A minibinder against a Desulfobulbaceae thioesterase

The starting design is a 94-residue minibinder that lays its first and third helices across strands and loops of a thioesterase from Desulfobulbaceae. All structures here are models, so every effect on binding is a prediction rather than a measurement.

Target sequence: MNADDAGKAVFRLEIVVPESTIDGNGHVNNVHYVQWMQNAAEAHSAALGWPAARYRAIGRHWIIRSHNIEYHHSTFAGELIWVQTWVANFKRIKSLRKFRFFRPRDSTVLALASTLFILCDDASGRPVSIPEEVLGDYPIVAPEDEPGL

Starting binder sequence: GVYADLIITVGGVTLPHRFSADTPEEAYQAIMDFVIDVTDHVDGLTEEQLDQLHDLAEEQIREALEEFGIDMGGILDDIFREFRDLLMDIYRRQ

Predicted complex (target, then binder):
Amino acid sequence: MNADDAGKAVFRLEIVVPESTIDGNGHVNNVHYVQWMQNAAEAHSAALGWPAARYRAIGRHWIIRSHNIEYHHSTFAGELIWVQTWVANFKRIKSLRKFRFFRPRDSTVLALASTLFILCDDASGRPVSIPEEVLGDYPIVAPEDEPGL
Amino acid sequence: GVYADLIITVGGVTLPHRFSADTPEEAYQAIMDFVIDVTDHVDGLTEEQLDQLHDLAEEQIREALEEFGIDMGGILDDIFREFRDLLMDIYRRQ
Repeated sequence: MNADDAGKAVFRLEIVVPESTIDGNGHVNNVHYVQWMQNAAEAHSAALGWPAARYRAIGRHWIIRSHNIEYHHSTFAGELIWVQTWVANFKRIKSLRKFRFFRPRDSTVLALASTLFILCDDASGRPVSIPEEVLGDYPIVAPEDEPGL
Repeated sequence: GVYADLIITVGGVTLPHRFSADTPEEAYQAIMDFVIDVTDHVDGLTEEQLDQLHDLAEEQIREALEEFGIDMGGILDDIFREFRDLLMDIYRRQ
């Protein structure tokens, strides 16, 4: 993977943690991590030329099968964090997307996550195989090339 | 609820799957779960073996639904036709 592919392979969304995300105990309410994951995934796909509208134009959409999230450290309002995301693989009807929540100020990994997506036909709602044009447009990050802990 | 253990052997590989449903809606979801899961196990199968996998799955799922007393109506035919199409598309891309 050359440097240009690596720059496209790991997408970064930068967030200053809003006060509105803070719960009564002073930390980010964990539900917001899922929203940030979805936002980062959509932004990354759009940056690669696959916004939701393009999937709709070919009669397809992704559904979420599962999320897995491991929380390692709290974050607080006003902190700058990176939501990093990449596609780990495509297999038939499935895409595994991974996330790293990172605080650059002190190089802290805040959370690690993944989302399993299933590609579905818009008309039937049932699973379909991933088109070759999608496979060709998304760079894949192998485990040895992932952002570190 | 009741369950059936689907046992599908193709190409020397056995794919066990527990199938359970009390209503047509639950049966639909259980079939979708099966379809999603089976796509992890089809690498290297020939077209004939995928065809056999489809036929065995359809036979065993229909038998289970009959034993459960669940009538899916015509949607079941659509589901299995689409499942076959998916398997053939996977084959063509190998």

On binder helix 1, I36 nestles among target R65, I93, I118 and P127, and T39 rests on target R92 and I93. Binder D33, D40 and the loop residue D43 form salt bridges with target R65, K94 and R92, respectively. On helix 3, L86 covers target I93, V128 and S129. Both helices converge on target R126, which meets binder Y28, M32, I79 and E82. This design is the initial incumbent, and every mutation is in the binder.

The first mutant, E59A, removes a helix 2 carboxylate that has no stable contact with the target. Predicted binding is essentially unchanged, and the mutation is not kept. The alanine makes no contact either, as expected for a position outside the interface.

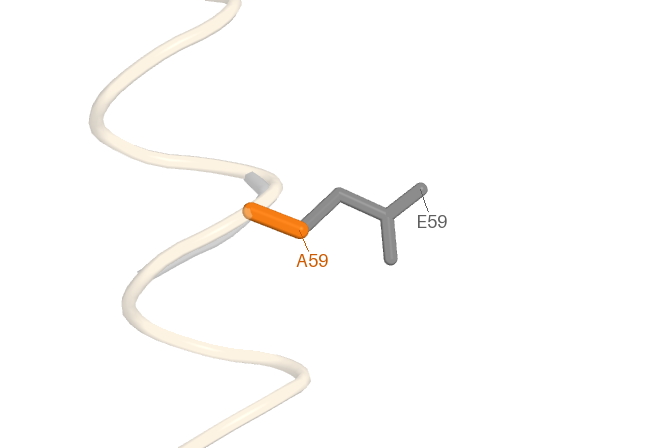
E59A, with no target residue near enough to draw; close-ups show the old side chain in gray, the new in orange and target residues in blue. Only one of the repeated predictions is pictured each time, with dashes for its possible hydrogen bonds; a bond that most other predictions lack is treated as absent in the text.

I75F/I90L/Q94R alters helix 3 and the tail, where I90 lies against target R92, Q94 brushes that same arginine and I75 grazes target R126. The mutant ranks lower. L90 adds a backbone hydrogen bond with target R92 and binder L86 reaches target P127, but hydrogen bonds from binder Y28 to target R126 and from binder D40 to target K91 disappear. The binder may have shifted, though no single mutation can be blamed.

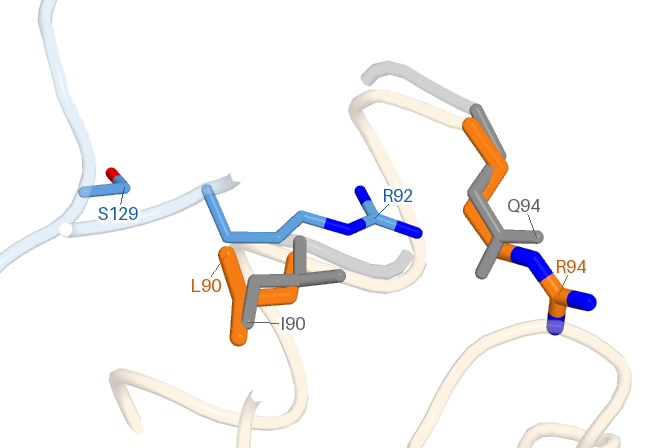
I90L and Q94R with target R92 and S129.

P24E replaces a helix 1 proline that sits clear of the target. The mutant ranks about level with the incumbent, which stays. The glutamate finds no partner, which probably explains the indifference.

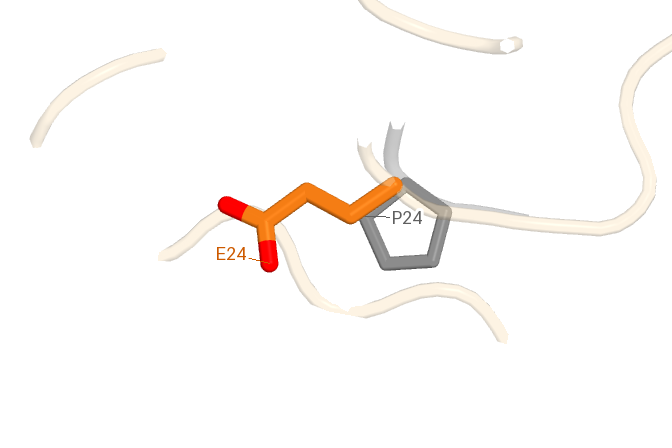
P24E, with no target residue within drawing range.

I90Y puts an aromatic ring in place of the isoleucine resting on target R92. Predicted affinity is lower. The tyrosine keeps that packing and adds a backbone hydrogen bond, and binder R93 pairs with target E132, but binder I36 loses target I93. Both leucine and tyrosine at this position accompany losses on helix 1, suggesting that the shape of isoleucine helps the two helices seat together.

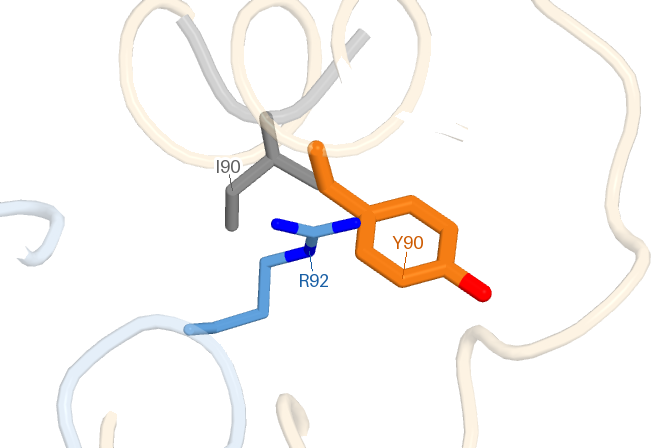
I90Y beside target R92.

R93A truncates an arginine that hydrogen-bonds to the backbone of target I130 and leans on target P131. Predicted binding is about the same, so the incumbent stands. The alanine only skims target R92, and binder D89 loses its hydrogen bond to target S129. These polar contacts apparently contribute little, perhaps because water can replace them.

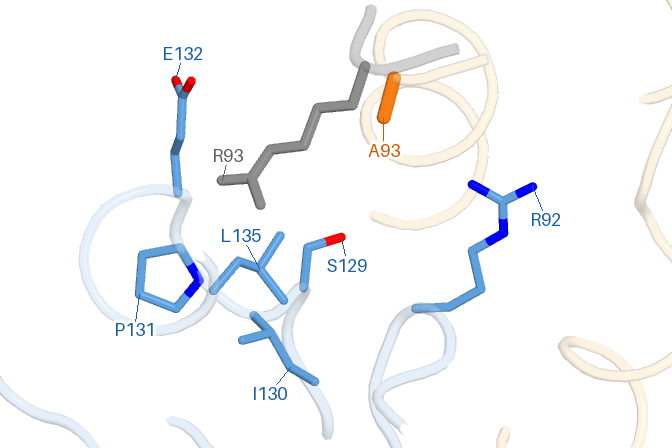
R93A with target R92, S129, I130, P131 and E132.

Y28E/Q29E/R93D changes that arginine again, along with Y28, which packs and hydrogen-bonds with target R126, and Q29, which grazes target R65. The calculation has no clear preference, and the mutant is set aside. E28 forms a salt bridge with target R126, E29 has no lasting contact, and D93 lies near the like-charged target E132. Binder M32 moves from target R126 to P127, while binder D40 and D89 lose hydrogen bonds. Gains and losses may simply cancel.

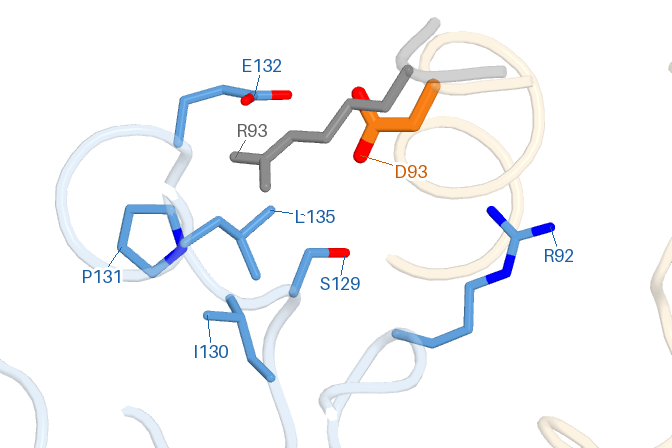
R93D with target R92, S129, I130, P131 and E132.

E82D shortens the helix 3 acid that packs against target R126 and pairs with its charge. It is predicted to stabilize the complex and becomes the incumbent. Aspartate makes the same contacts, so they do not explain the gain. Possibly the shorter side chain gives up less freedom in holding the arginine.

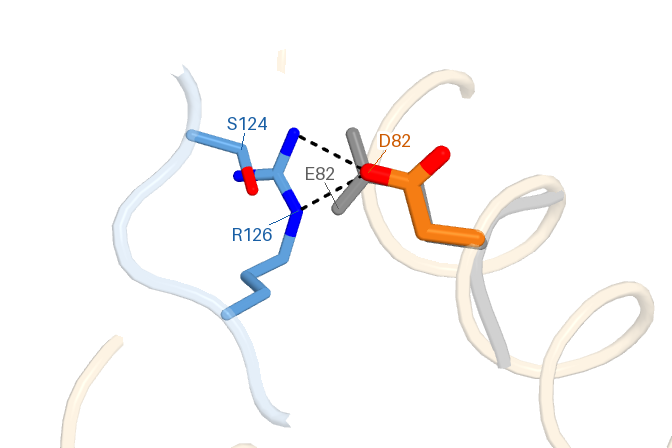
E82D with target S124 and R126.

D33A/D37S/D40E reworks the acidic stripe of helix 1. In the incumbent, D33 and D37 both pair with target R65, and D40 with target K94. Predicted binding is sharply reduced. E40 bridges target K91 and K94, but A33 and S37 lose touch with the target, and binder D43 loses a salt bridge it makes to target K91 in the incumbent. Leaving target R65 without its acids is the likeliest cost, although the mutations are not tested separately.

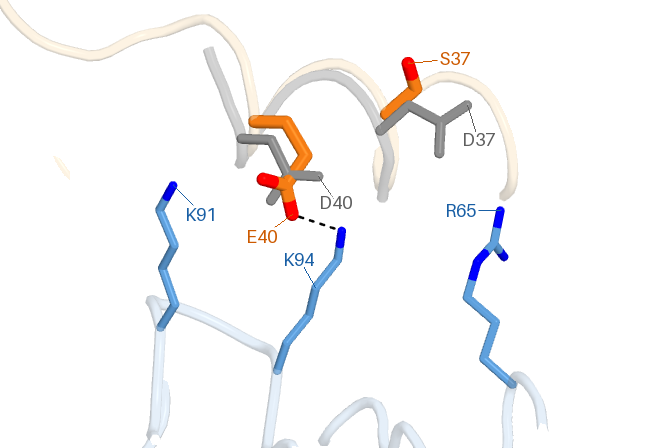
D40E and D37S with target R65, K91 and K94.

In I75L/I79R/Q94M, the outgoing I79 presses against target R126, while I75 and Q94 lightly touch target R126 and R92, respectively. The mutant is strongly disfavored by the calculation. The binder cannot be placed reliably, so there are no new contacts to interpret. A plausible cause is that R79 brings positive charge against target R126, though the other mutations may contribute.

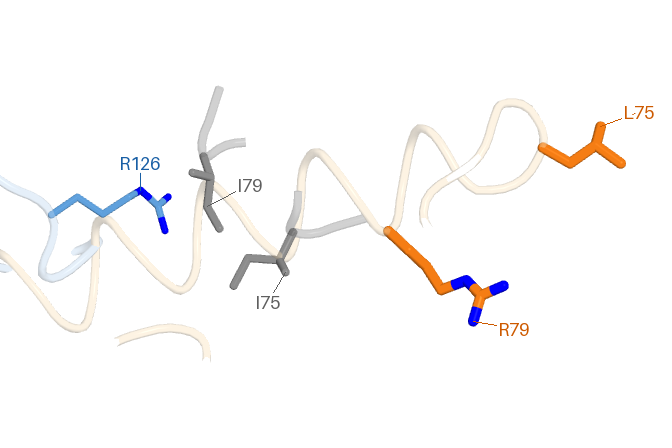
I79R and I75L near target R126, with the mutant overlaid on the earlier design's pose.

H41K/V42I/M72L changes the end of helix 1 and two loop positions, none in regular contact with the target. The mutant ranks higher, and all three mutations join E82D in the incumbent. I42 just reaches target R92, and binder T39 gains a backbone hydrogen bond with that residue, while binder Y28 stops packing against target R126. The benefit may come indirectly from settling the end of helix 1, but it cannot be assigned to one mutation.

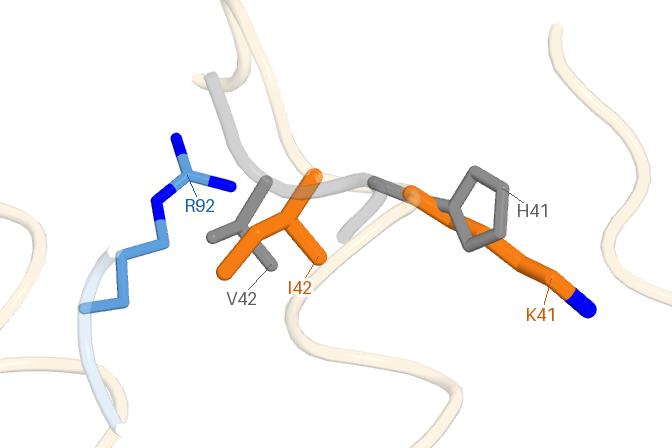
V42I and H41K beside target R92.

T39V/E66A/D78S replaces that threonine, which also rests on target I93, together with E66, away from the interface on helix 2, and D78, at the fringe of target R126 on helix 3. It is predicted to destabilize the complex. V39 preserves the threonine's contacts and S78 adds a hydrogen bond to target R126, so the contacts offer no explanation. Losing the threonine hydroxyl or the negative charges could matter.

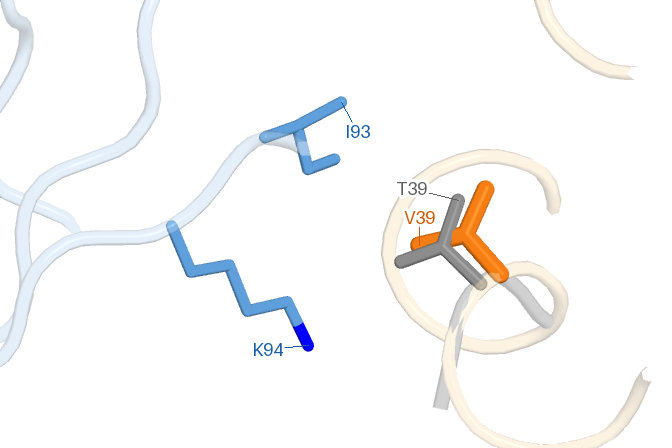
T39V with target I93 and K94.

T23N/P24E/T39V combines the same threonine substitution, next to target R92 and I93, with changes at two residues that do not contact the target. Predicted affinity is lower. V39 again keeps its contacts, but binder I36 slips off target I93. Since P24E alone is neutral in the starting design and both valine mutants rank lower, suspicion falls on T39V, without proof.

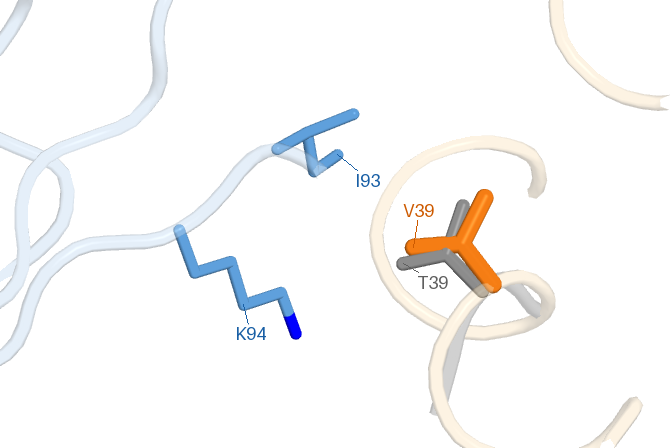
T39V, as part of T23N/P24E/T39V, with target I93 and K94.

I79L exchanges the isoleucine lying against target R126 for its isomer. The mutant is disfavored by the calculation. Leucine still packs there, so the difference is subtler than a lost contact. Beta branching may give a closer fit to the arginine.

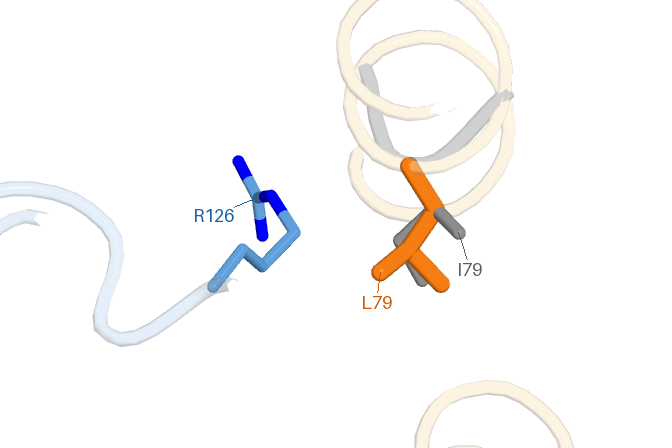
I79L against target R126.

I36V/D43E/D78K trims the isoleucine seated among target R65, I93, I118 and P127, lengthens the acid paired with target R92, and reverses a charge at the edge of target R126. It ranks far lower. V36 no longer reaches target P127, E43 loses the salt bridge, and K78 remains marginally in touch with target R126. Poorer packing and a poorer charge match could both contribute.

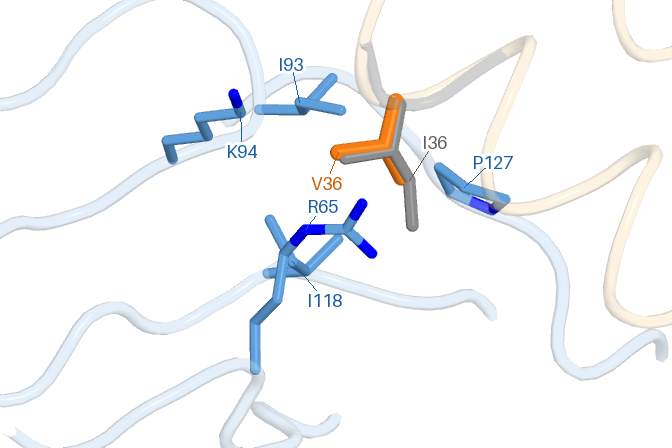
I36V among target R65, I93, K94, I118 and P127.

D78Y changes only the aspartate that skims target R126. Predicted affinity is much lower. Tyrosine touches the arginine just as lightly, so direct contacts do not account for the drop. Serine, lysine and tyrosine all remove a negative charge here and all occur in lower-ranking mutants, which suggests that D78 attracts this basic surface from a distance.

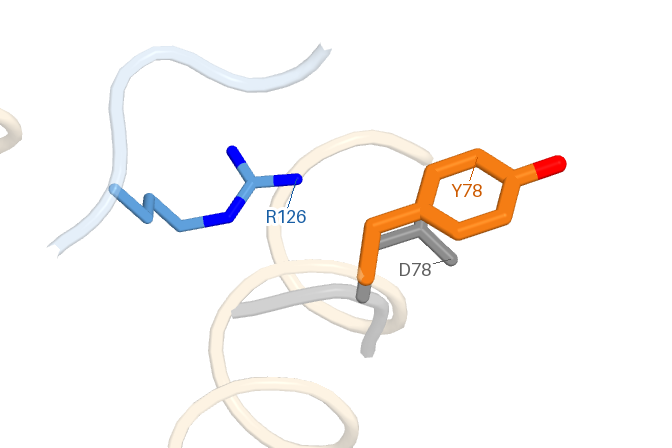
D78Y near target R126.

The best design overall is H41K/V42I/M72L/E82D, which ranks far higher than the start and has a confidently predicted interface.

Final binder sequence: GVYADLIITVGGVTLPHRFSADTPEEAYQAIMDFVIDVTDKIDGLTEEQLDQLHDLAEEQIREALEEFGIDLGGILDDIFRDFRDLLMDIYRRQ

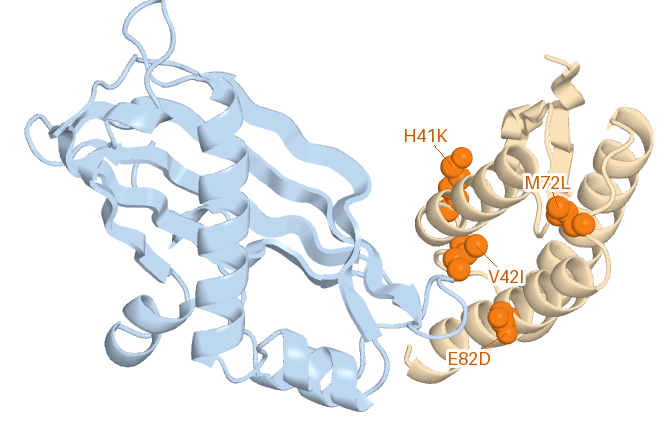
The final complex, with the target in pale blue, the binder in pale orange and side chains that differ from the start as orange spheres.

The predictions favor a binder with a snug aliphatic center bordered by acids. Binder I36 and L86 cover the patch around target I93 and P127, with isoleucine preferred at binder position 90 and probably threonine at 39. Binder D33, D37, D40 and D43 answer target R65, K94 and R92. Around target R126, the calculation prefers isoleucine at binder position 79, aspartate over glutamate at 82, and aspartate at 78 despite its slight contact.

Binder R93 is dispensable in these models, whereas K41, I42 and L72 are favored as a set although they hardly meet the target. The predictions argue against stripping the helix 1 acids, bringing positive charge toward target R126, placing tyrosine at binder position 78 or 90, and assuming that leucine or valine can stand in for an interface isoleucine.